Target, a putative restriction endonuclease domain-containing protein from Deinococcota: MEKMLARKPLSLERYLEEEAESPVKREFYRGFPYAMAGASALHNRVALNIAARFLEAARPRGCRVYMSDMKLRIRDEAVYYPDVMVVCGEGPPHPYYEEAPCAVVEVLSPATEALDRREKRAMYLSLDSLQVYLLVDPERRRFTAYRLTPEGFVEEEGEEVDVPCLDLRLTLEDAFRL

Starting design, a 74-residue minibinder: MTKQQEKDYRHVLGIGLTIKIAEKSTDEELEKLINGEGMSREEIREKLPGITDEEYEMIEEFLKEVKEIDKEFQ

This is the structural model for those sequences.
């Protein structure tokens, strides 16, 4: 944080105006923006592999797939930049953000793992549209997924994950292919 | 600001400072910071030379919350 975070919260609309002119990407949580961590080559390749696999499945279904630079707006509370997200149906509601993903993927890094597993999880799982939130651990080569069931979200760990809106089962081989 | 807004401010500042420490740390140092014994005030000051005592406390508050939540889900 090269500059002191202002003690006055921004409205989400004010954040969006500032972000349009910001030289760095910042996520936003309940009035306060923070800069994102950089990503390693491995992180980038894993995200790309997943996005590519998702895109193959998404095209015949009319779903949109984004990676890294598309904002996800959560009400007036938060704005994130998911590593990969899938949105099906009409839209986008705005040229620079989506609001209703059916799938969100975060590729873990040591710097952000805590945030991805807790605070972001709470925000993503609050979205009525969401069917699966996937965490990919590139060091341990492992998936942790939060998947929607009739009784709510359940946590699953493994080497495969269902992505219902894409009728796709994603594998570790898909994610780590070179 | 309201009391909740003050809490959110401290929380976000802790996030941002932790990210900056991570960007200046090895994987071994990060494992120590996040999952191990933590870093001393001196070790954190080496990564962020201008850090104030209050900022150090915000980092520690964030990391403590992270460890507590992680335990609850396991």
């Amino acid at each position: 944080m090269e500059k002191m975070l202002a003690r006055k919260p921004l409205s989400l609309e004010r954040y969006l105006e500032e972000e349009a002119e910001s030289p760095v990407k910042r996520e936003f949580y309940r009035g306060f923006p923070y800069a994102m961590a950089g990503a390693s080559a491995l992180h980038n390749r894993v995200a790309l592999n997943i996005a590519a696999r998702f895109l193959e499945a998404a095209r015949p279904r009319g779903c949109r797939v984004y990676m890294s630079d598309m904002k996800l707006r959560i009400r007036d509370e938060a704005v994130y930049y998911p590593d990969v997200m899938v949105v099906c149906g009409e839209g986008p509601p705005h040229p620079y953000y989506e609001e209703a993903p059916c799938a969100v993927v975060e590729v873990l890094s040591p710097a952000t793992e805590a945030l991805d597993r807790r605070e972001k999880r709470a925000m993503y799982l609050s979205l009525d549209s969401l069917q699966v939130y996937l965490l990919v651990d590139p060091e341990r080569r492992r998936f942790t997924a939060y998947r929607l069931t009739p009784e709510g979200f359940v946590e699953e760990e493994g080497e495969e994950v269902d992505v219902p809106c894409l009728d796709l089962r994603l594998t570790l081989e898909d994610a780590f292919r070179l | 600001m309201t009391k909740q807004q003050e809490k959110d401010y401290r929380h976000v500042l802790g996030i941002g400072l932790t990210i900056k420490i991570a960007e200046k740390s090895t994987d071994e140092e990060l494992e120590k910071l996040i999952n191990g014994e933590g870093m001393s005030r001196e070790e954190i000051r080496e990564k962020l030379p201008g850090i104030t005592d209050e900022e150090y406390e915000m980092i520690e508050e964030f990391l403590k919350e992270v460890k507590e939540i992680d335990k609850e889900f396991q």

The site spans the target's N-terminal segment (Met1 to Pro9), an aromatic strand surface (Tyr29, Phe32 and Tyr34), and a helical stretch bearing Glu113, Arg118, Glu119 and Arg121, together with nearby loops and strands. Helix 1 of the binder lies along the N-terminal segment and the aromatic surface, helix 2 sits near target Pro110, and helix 4 runs beside the helical stretch. All structures and binding changes described here are computational predictions, not experimental observations. Each mutant is made from, and compared with, the reference, which is the best design up to that point.

V66S, in binder helix 4, is predicted to improve binding over the starting design. Val66 rests against target Ala114 and Arg118, and its backbone hydrogen-bonds to the arginine. Ser66 stays against Arg118 but trades the other contacts for a hydrogen bond to target Glu119, which binder Ile69 now also touches. Elsewhere, binder Tyr9 loses contact with target Leu5. A small hydroxyl side chain probably suits this charged surface better than a branched hydrocarbon does. This mutant becomes the reference.

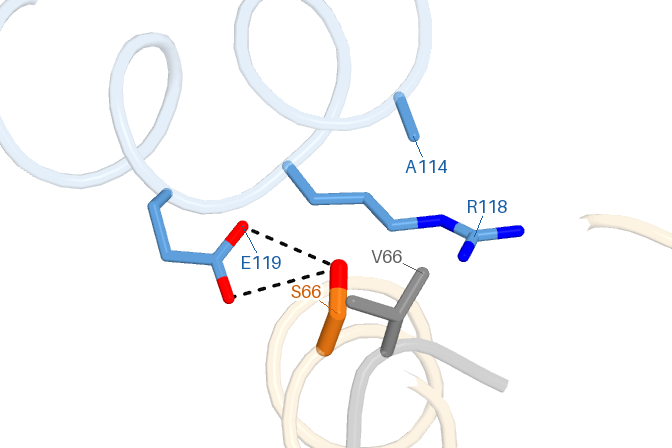
V66S near target Ala114, Arg118 and Glu119, with the old binder laid onto the new pose, the old side chain in gray, the new one in orange and target residues in blue. Each close-up shows one of several predicted models, with close polar atoms joined by dashes; the discussion ignores those that don't recur across predictions.

With S66N, at the same position, predicted binding is much weaker. Asn66 still touches target Arg118, but it hydrogen-bonds to the backbone of Glu119, whereas serine engages the side chain. New contacts from binder Tyr9 to target Leu5, and from the backbone of binder Ile69 to target Arg121, do not compensate. Polarity alone seems insufficient, and the larger amide may be poorly placed to meet the carboxylate. Ser66 is kept.

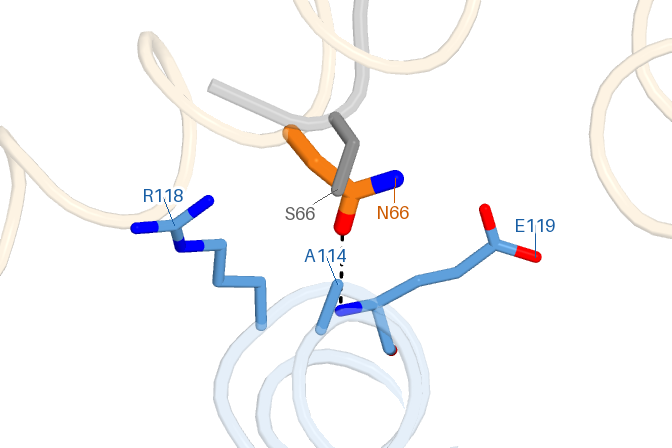
S66N beside target Ala114, Arg118 and Glu119.

The double mutant Y9E and I34E, in helices 1 and 2, is far less likely to bind, by the model. Binder Tyr9 lies against target Met4, Arg7 and Phe32 and hydrogen-bonds to the Met4 backbone, while Glu9 retains only Phe32. Binder Ile34 touches target Ala114, while Glu34 puts a negative charge near target Glu113. Binder Asn35 and Glu55 also lose their contacts with target Arg118 and Met1, respectively. Lost aromatic packing and charge repulsion are both plausible causes, and their shares cannot be separated. Neither swap is retained.

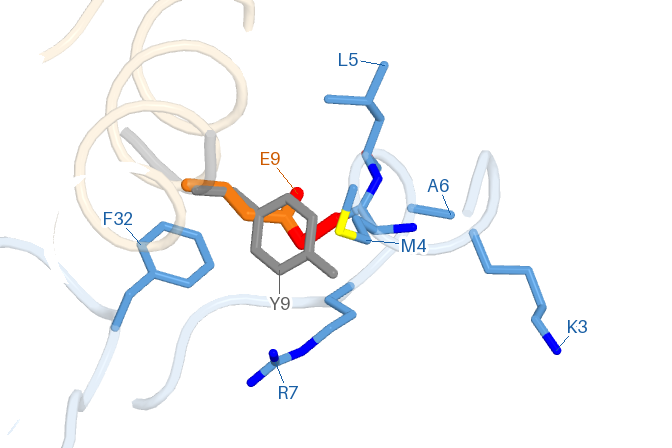
Y9E with target Lys3 to Arg7 and Phe32.

V12E, in helix 1, underperforms severely in silico. Val12 nestles among target Tyr29, Phe32 and Tyr34. With Glu12, the model cannot place the binder reliably, so there are no new contacts to interpret. The likely explanation is the cost of stripping water from a carboxylate and burying it among aromatic rings without a countercharge. The reference keeps Val12.

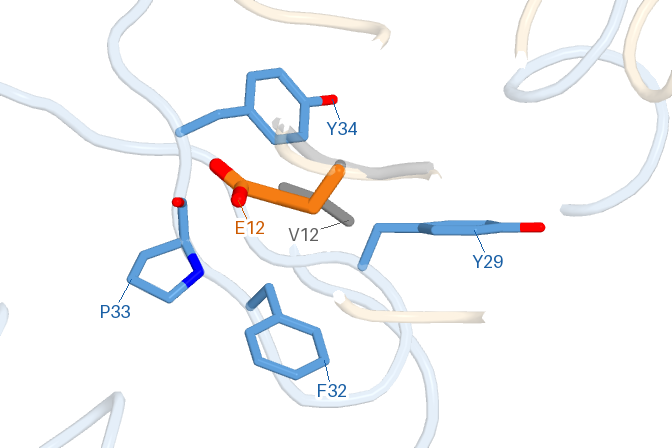
V12E with target Tyr29, Phe32, Pro33 and Tyr34.

For D27R, in helix 2, predicted affinity is higher. Asp27 only grazes target Pro110, whereas Arg27 forms salt bridges with target Glu113, Asp137 and Glu139. It also lies against target Arg140, a like charge that the surrounding acids presumably offset. Farther away, binder Tyr9 regains its packing and hydrogen bond with target Leu5, and binder Glu55 leaves target Met1. A long, positive side chain appears well matched to this acidic cluster, and the swap is carried forward.

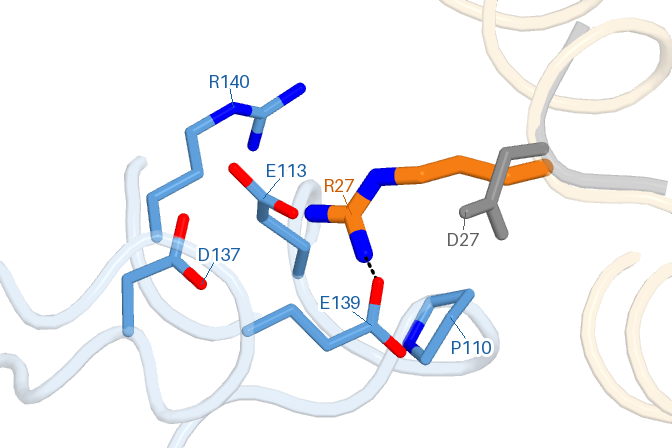
D27R among target Pro110, Glu113, Asp137, Glu139 and Arg140.

Combining E23W in helix 1 with K67Q in helix 4 is predicted to impair binding greatly. Trp23 lies against target Ala37 and Gly38, which Glu23 only brushes, and binder position 67 has marginal contact with target Arg118 as either lysine or glutamine. Binder Glu31 gains a salt bridge to target Arg140, and the backbone of binder Ile34 gains a hydrogen bond to target Arg118. These contacts do not explain the decline, nor can it be assigned to one swap. Both are set aside.

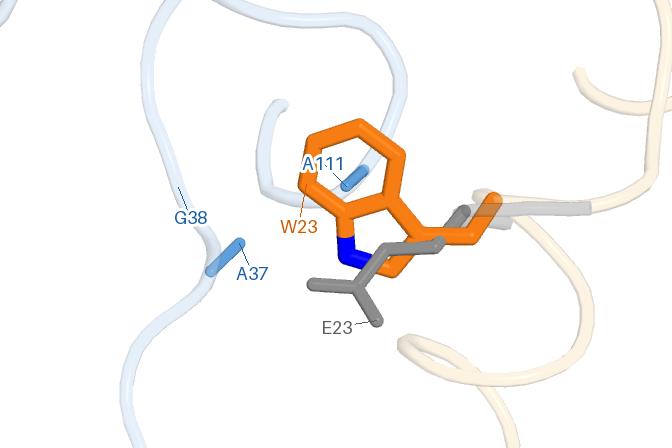
E23W near target Ala37, Gly38 and Ala111.

I34Y, in helix 2, outperforms the reference in silico. Tyr34 preserves the contact that isoleucine makes with target Ala114, and its backbone hydrogen-bonds to target Arg118. Meanwhile, binder Tyr9 loses its hydrogen bond to the target Leu5 backbone, and binder Leu13 parts from target Met4. The ring may seat helix 2 more favorably, although the new hydrogen bond is at best a partial explanation, since the preceding mutant also has it. Tyr34 enters the reference.

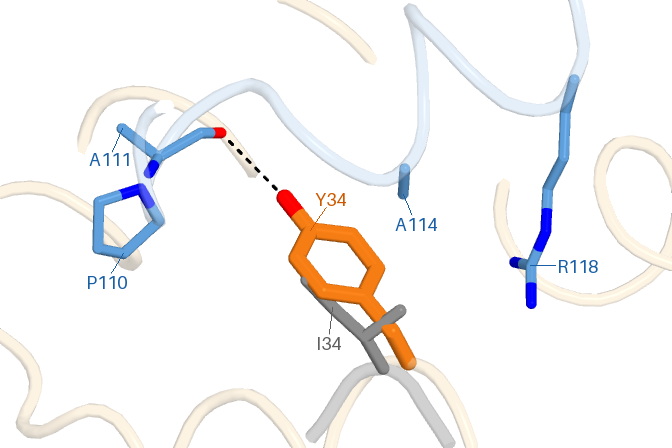
I34Y with target Pro110, Ala111, Ala114 and Arg118.

With M1Y, at the binder's N-terminus, predicted affinity is lower. The methionine touches target Arg7, Lys8, Pro9 and Phe32. Tyrosine adds hydrogen bonds to the backbone of Arg7 and Lys8 but gives up Phe32. Hydrogen bonds at an exposed edge compete with water, so they may be worth less than a flexible nonpolar chain lying on an aromatic ring. The binder keeps Met1.

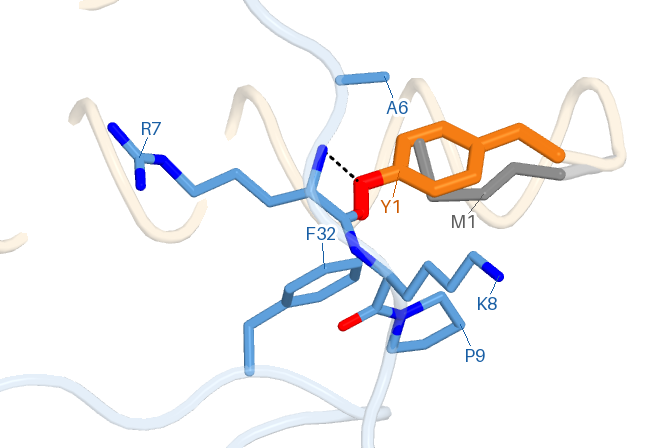
M1Y beside target Ala6 to Pro9 and Phe32.

F73I, in helix 4, leaves predicted binding about the same. Phe73 spreads across target Arg121, Leu125, Tyr146, Phe153 and Glu155. Ile73 touches only Arg121 and Ala122, and its backbone hydrogen-bonds to Arg121 while that of binder Asp70 ceases to. Binder Glu6 also gains a salt bridge to target Arg7. Either the ring's broad footprint contributes little or the new contacts balance its loss. Phe73 stays.

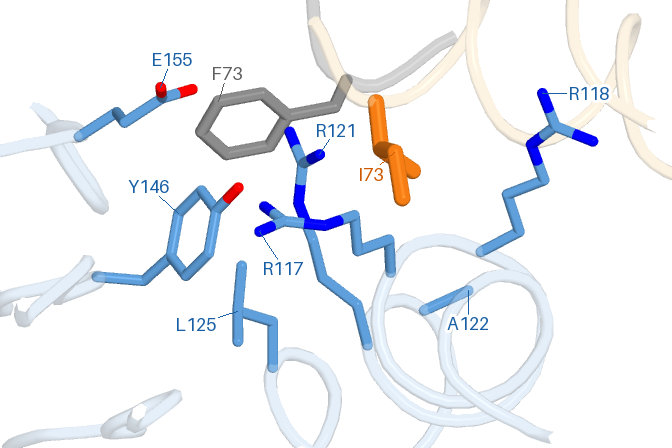
F73I with target Arg121, Ala122, Leu125, Tyr146 and Glu155.

The mutant carrying L13Y in helix 1 and L30A in helix 2 is more likely to bind, by the model. Leu13 has no consistent partner, whereas Tyr13 lies along target Lys3, Met4 and Leu5 and hydrogen-bonds to the Met4 backbone. Ala30 maintains the leucine's contact with target Pro110, which binder Arg27 now also reaches. Binder Glu6 pairs with target Arg7, and binder Tyr9 again bonds to the target Leu5 backbone. The ring may steady the target's N-terminal segment, and the alanine may make room near Pro110, but neither swap is tested alone. Both are carried forward.

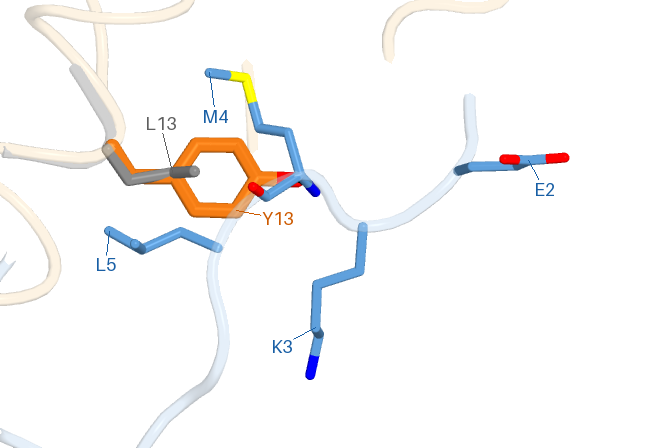
L13Y alongside target Glu2, Lys3, Met4 and Leu5.

For D70E, in helix 4, predicted affinity is essentially unchanged. Both acids lie against target Arg118 and form a salt bridge with it, and both make a hydrogen bond from their own backbone to target Arg121. Glu70 lacks the aspartate's salt bridge to Arg121, while binder Ile19 gains contact with target Thr112. The pairing with Arg118 seems to tolerate either chain length. The reference retains Asp70.

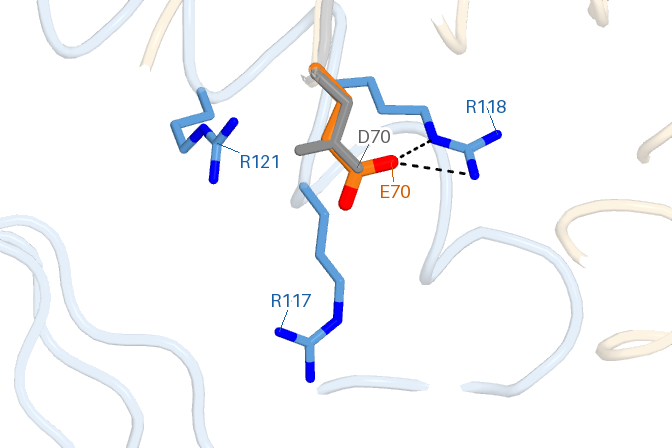
D70E near target Arg117, Arg118 and Arg121.

D8N, in helix 1, performs on a par with the reference in silico. Asp8 and Asn8 both sit against target Arg30 and Phe32, and binder Arg27 picks up contact with target Arg140. Because the aspartate forms no salt bridge with Arg30, its shape probably matters more than its charge, and asparagine is close to it in shape. Asp8 remains.

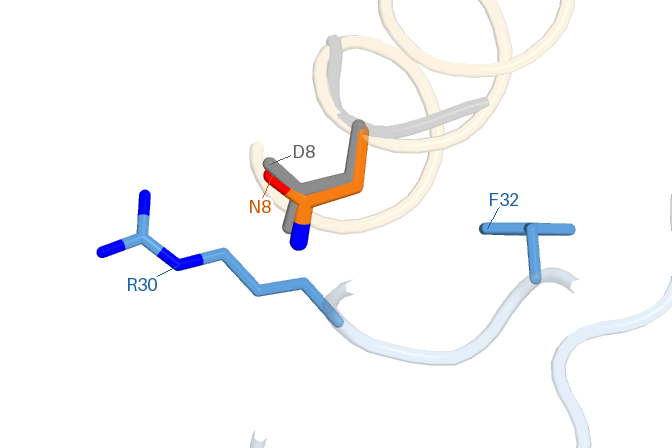
D8N beside target Arg30 and Phe32.

The Y13F mutant is about as likely to bind as the reference, by the model. Without the hydroxyl, this helix 1 residue loses its hydrogen bond to the target Met4 backbone and its contacts with Lys3 and Met4, leaving Leu5. Binder Arg27 again gains contact with target Arg140. The hydrogen bond thus appears dispensable, and any benefit from position 13 more likely comes from a ring against target Leu5. Tyr13 is kept.

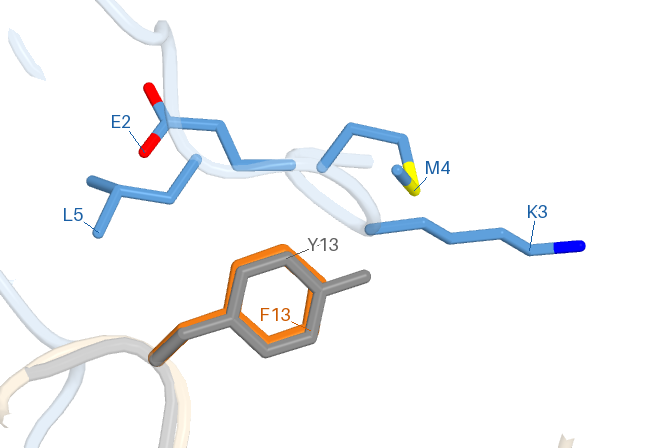
Y13F with target Glu2 to Leu5.

G16K, also in helix 1, is predicted to have little effect on binding. Gly16 scarcely reaches target Met4, while Lys16 extends across target Leu5 and Tyr34 and hydrogen-bonds to the target Lys3 backbone. Binder Ile19 also meets target Thr112. There is evidently room for a long side chain, but the cost of ordering and partly burying a lysine may cancel what it adds. The swap is not adopted.

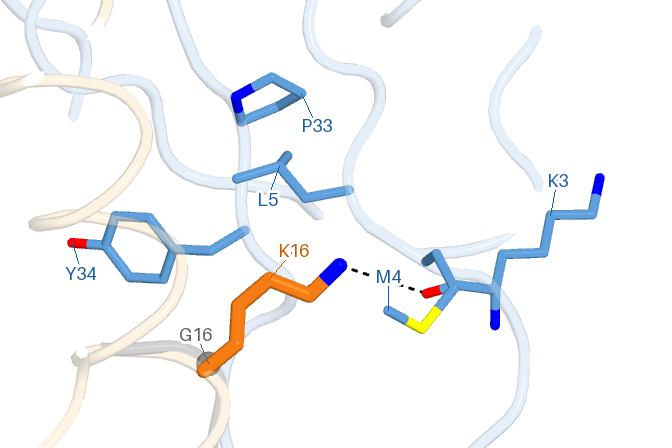
G16K among target Lys3, Met4, Leu5, Pro33 and Tyr34.

When Y9I in helix 1 is paired with E31W in helix 2, predicted binding is weaker. Tyr9 contacts target Leu5, Ala6, Arg7 and Phe32 and hydrogen-bonds to the Leu5 backbone, whereas Ile9 touches only Met4 and Phe32. Glu31, though near target Glu113, forms a salt bridge with target Arg140, and Trp31 finds no lasting partner. Binder Met1 also separates from target Arg7 and Phe32, and binder Glu6 loses its salt bridge. Either swap could be responsible. Both mutants that replace Tyr9 underperform in silico, which suggests that it matters without proving so. The reference is unchanged.

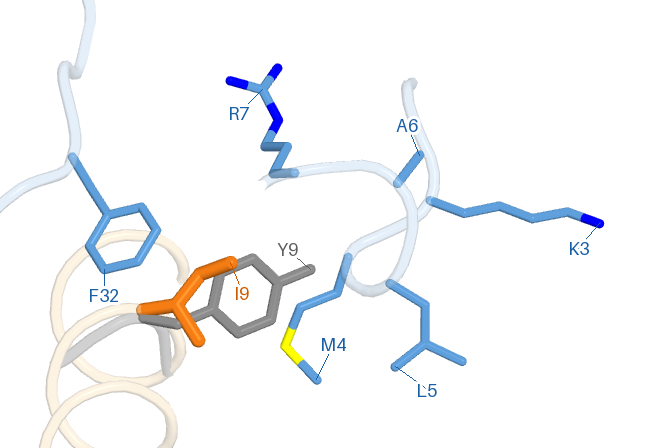
Y9I with target Lys3 to Arg7 and Phe32.

H11A, in helix 1, is predicted to impair binding. His11 lies against target Tyr29 and hydrogen-bonds to target Glu119, while Ala11 does neither and merely skims target Arg30. Binder Ile15 gains contact with target Tyr29, and binder Ile19 with target Thr112 and Leu115, but binder Met1 leaves target Phe32. Histidine probably suits this spot because its polar ring can serve both an aromatic and an acidic neighbor. His11 is retained.

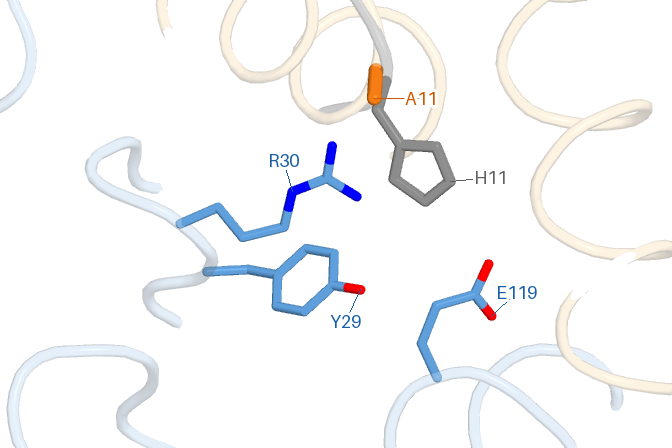
H11A near target Tyr29, Arg30 and Glu119.

The best design of the series carries V66S, D27R, I34Y, L13Y and L30A. Its predicted binding is much stronger than that of the starting design, and its interface is modelled with confidence.

Final design: MTKQQEKDYRHVYGIGLTIKIAEKSTREEAEKLYNGEGMSREEIREKLPGITDEEYEMIEEFLKESKEIDKEFQ

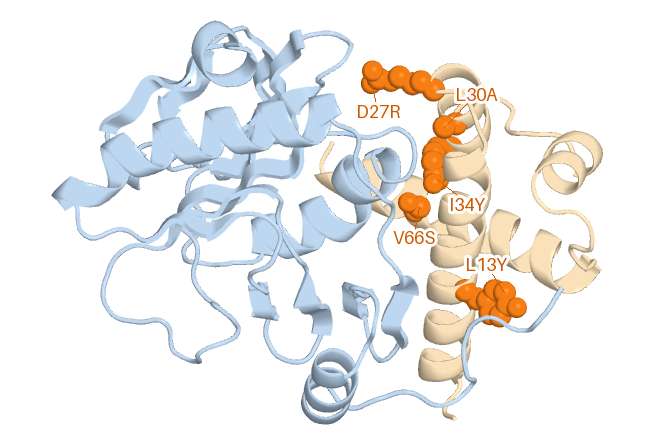
The whole final complex, with the target in pale blue, the binder in pale orange and the side chains that differ from the start as orange spheres.

On helix 1 of the binder, the predictions favor a largely nonpolar and aromatic face. This means a compact hydrophobic residue such as valine at position 12, among target Tyr29, Phe32 and Tyr34, and histidine at position 11 to link target Tyr29 with Glu119. Methionine is preferred to tyrosine at position 1. Aromatic rings at positions 9 and 13 appear to suit the target's N-terminal segment, although that evidence rests on paired swaps.

On helices 2 and 4, the predictions favor arginine at binder position 27, facing target Glu113, Asp137 and Glu139, tyrosine at position 34 beside target Ala114, and a small hydroxyl at position 66 for target Glu119. Alanine at position 30 is supported only in combination with Tyr13. Either acid serves at position 70 opposite target Arg118, and positions 8, 16 and 73 tolerate the swaps tried. The changes to avoid, by the model, are an acid at position 12, asparagine at 66 and truncation of His11, along with the pairs Y9E with I34E, Y9I with E31W, and E23W with K67Q. Added contacts alone do not reliably raise predicted affinity, which seems to depend more on matching each side chain's size and charge to the surface it faces.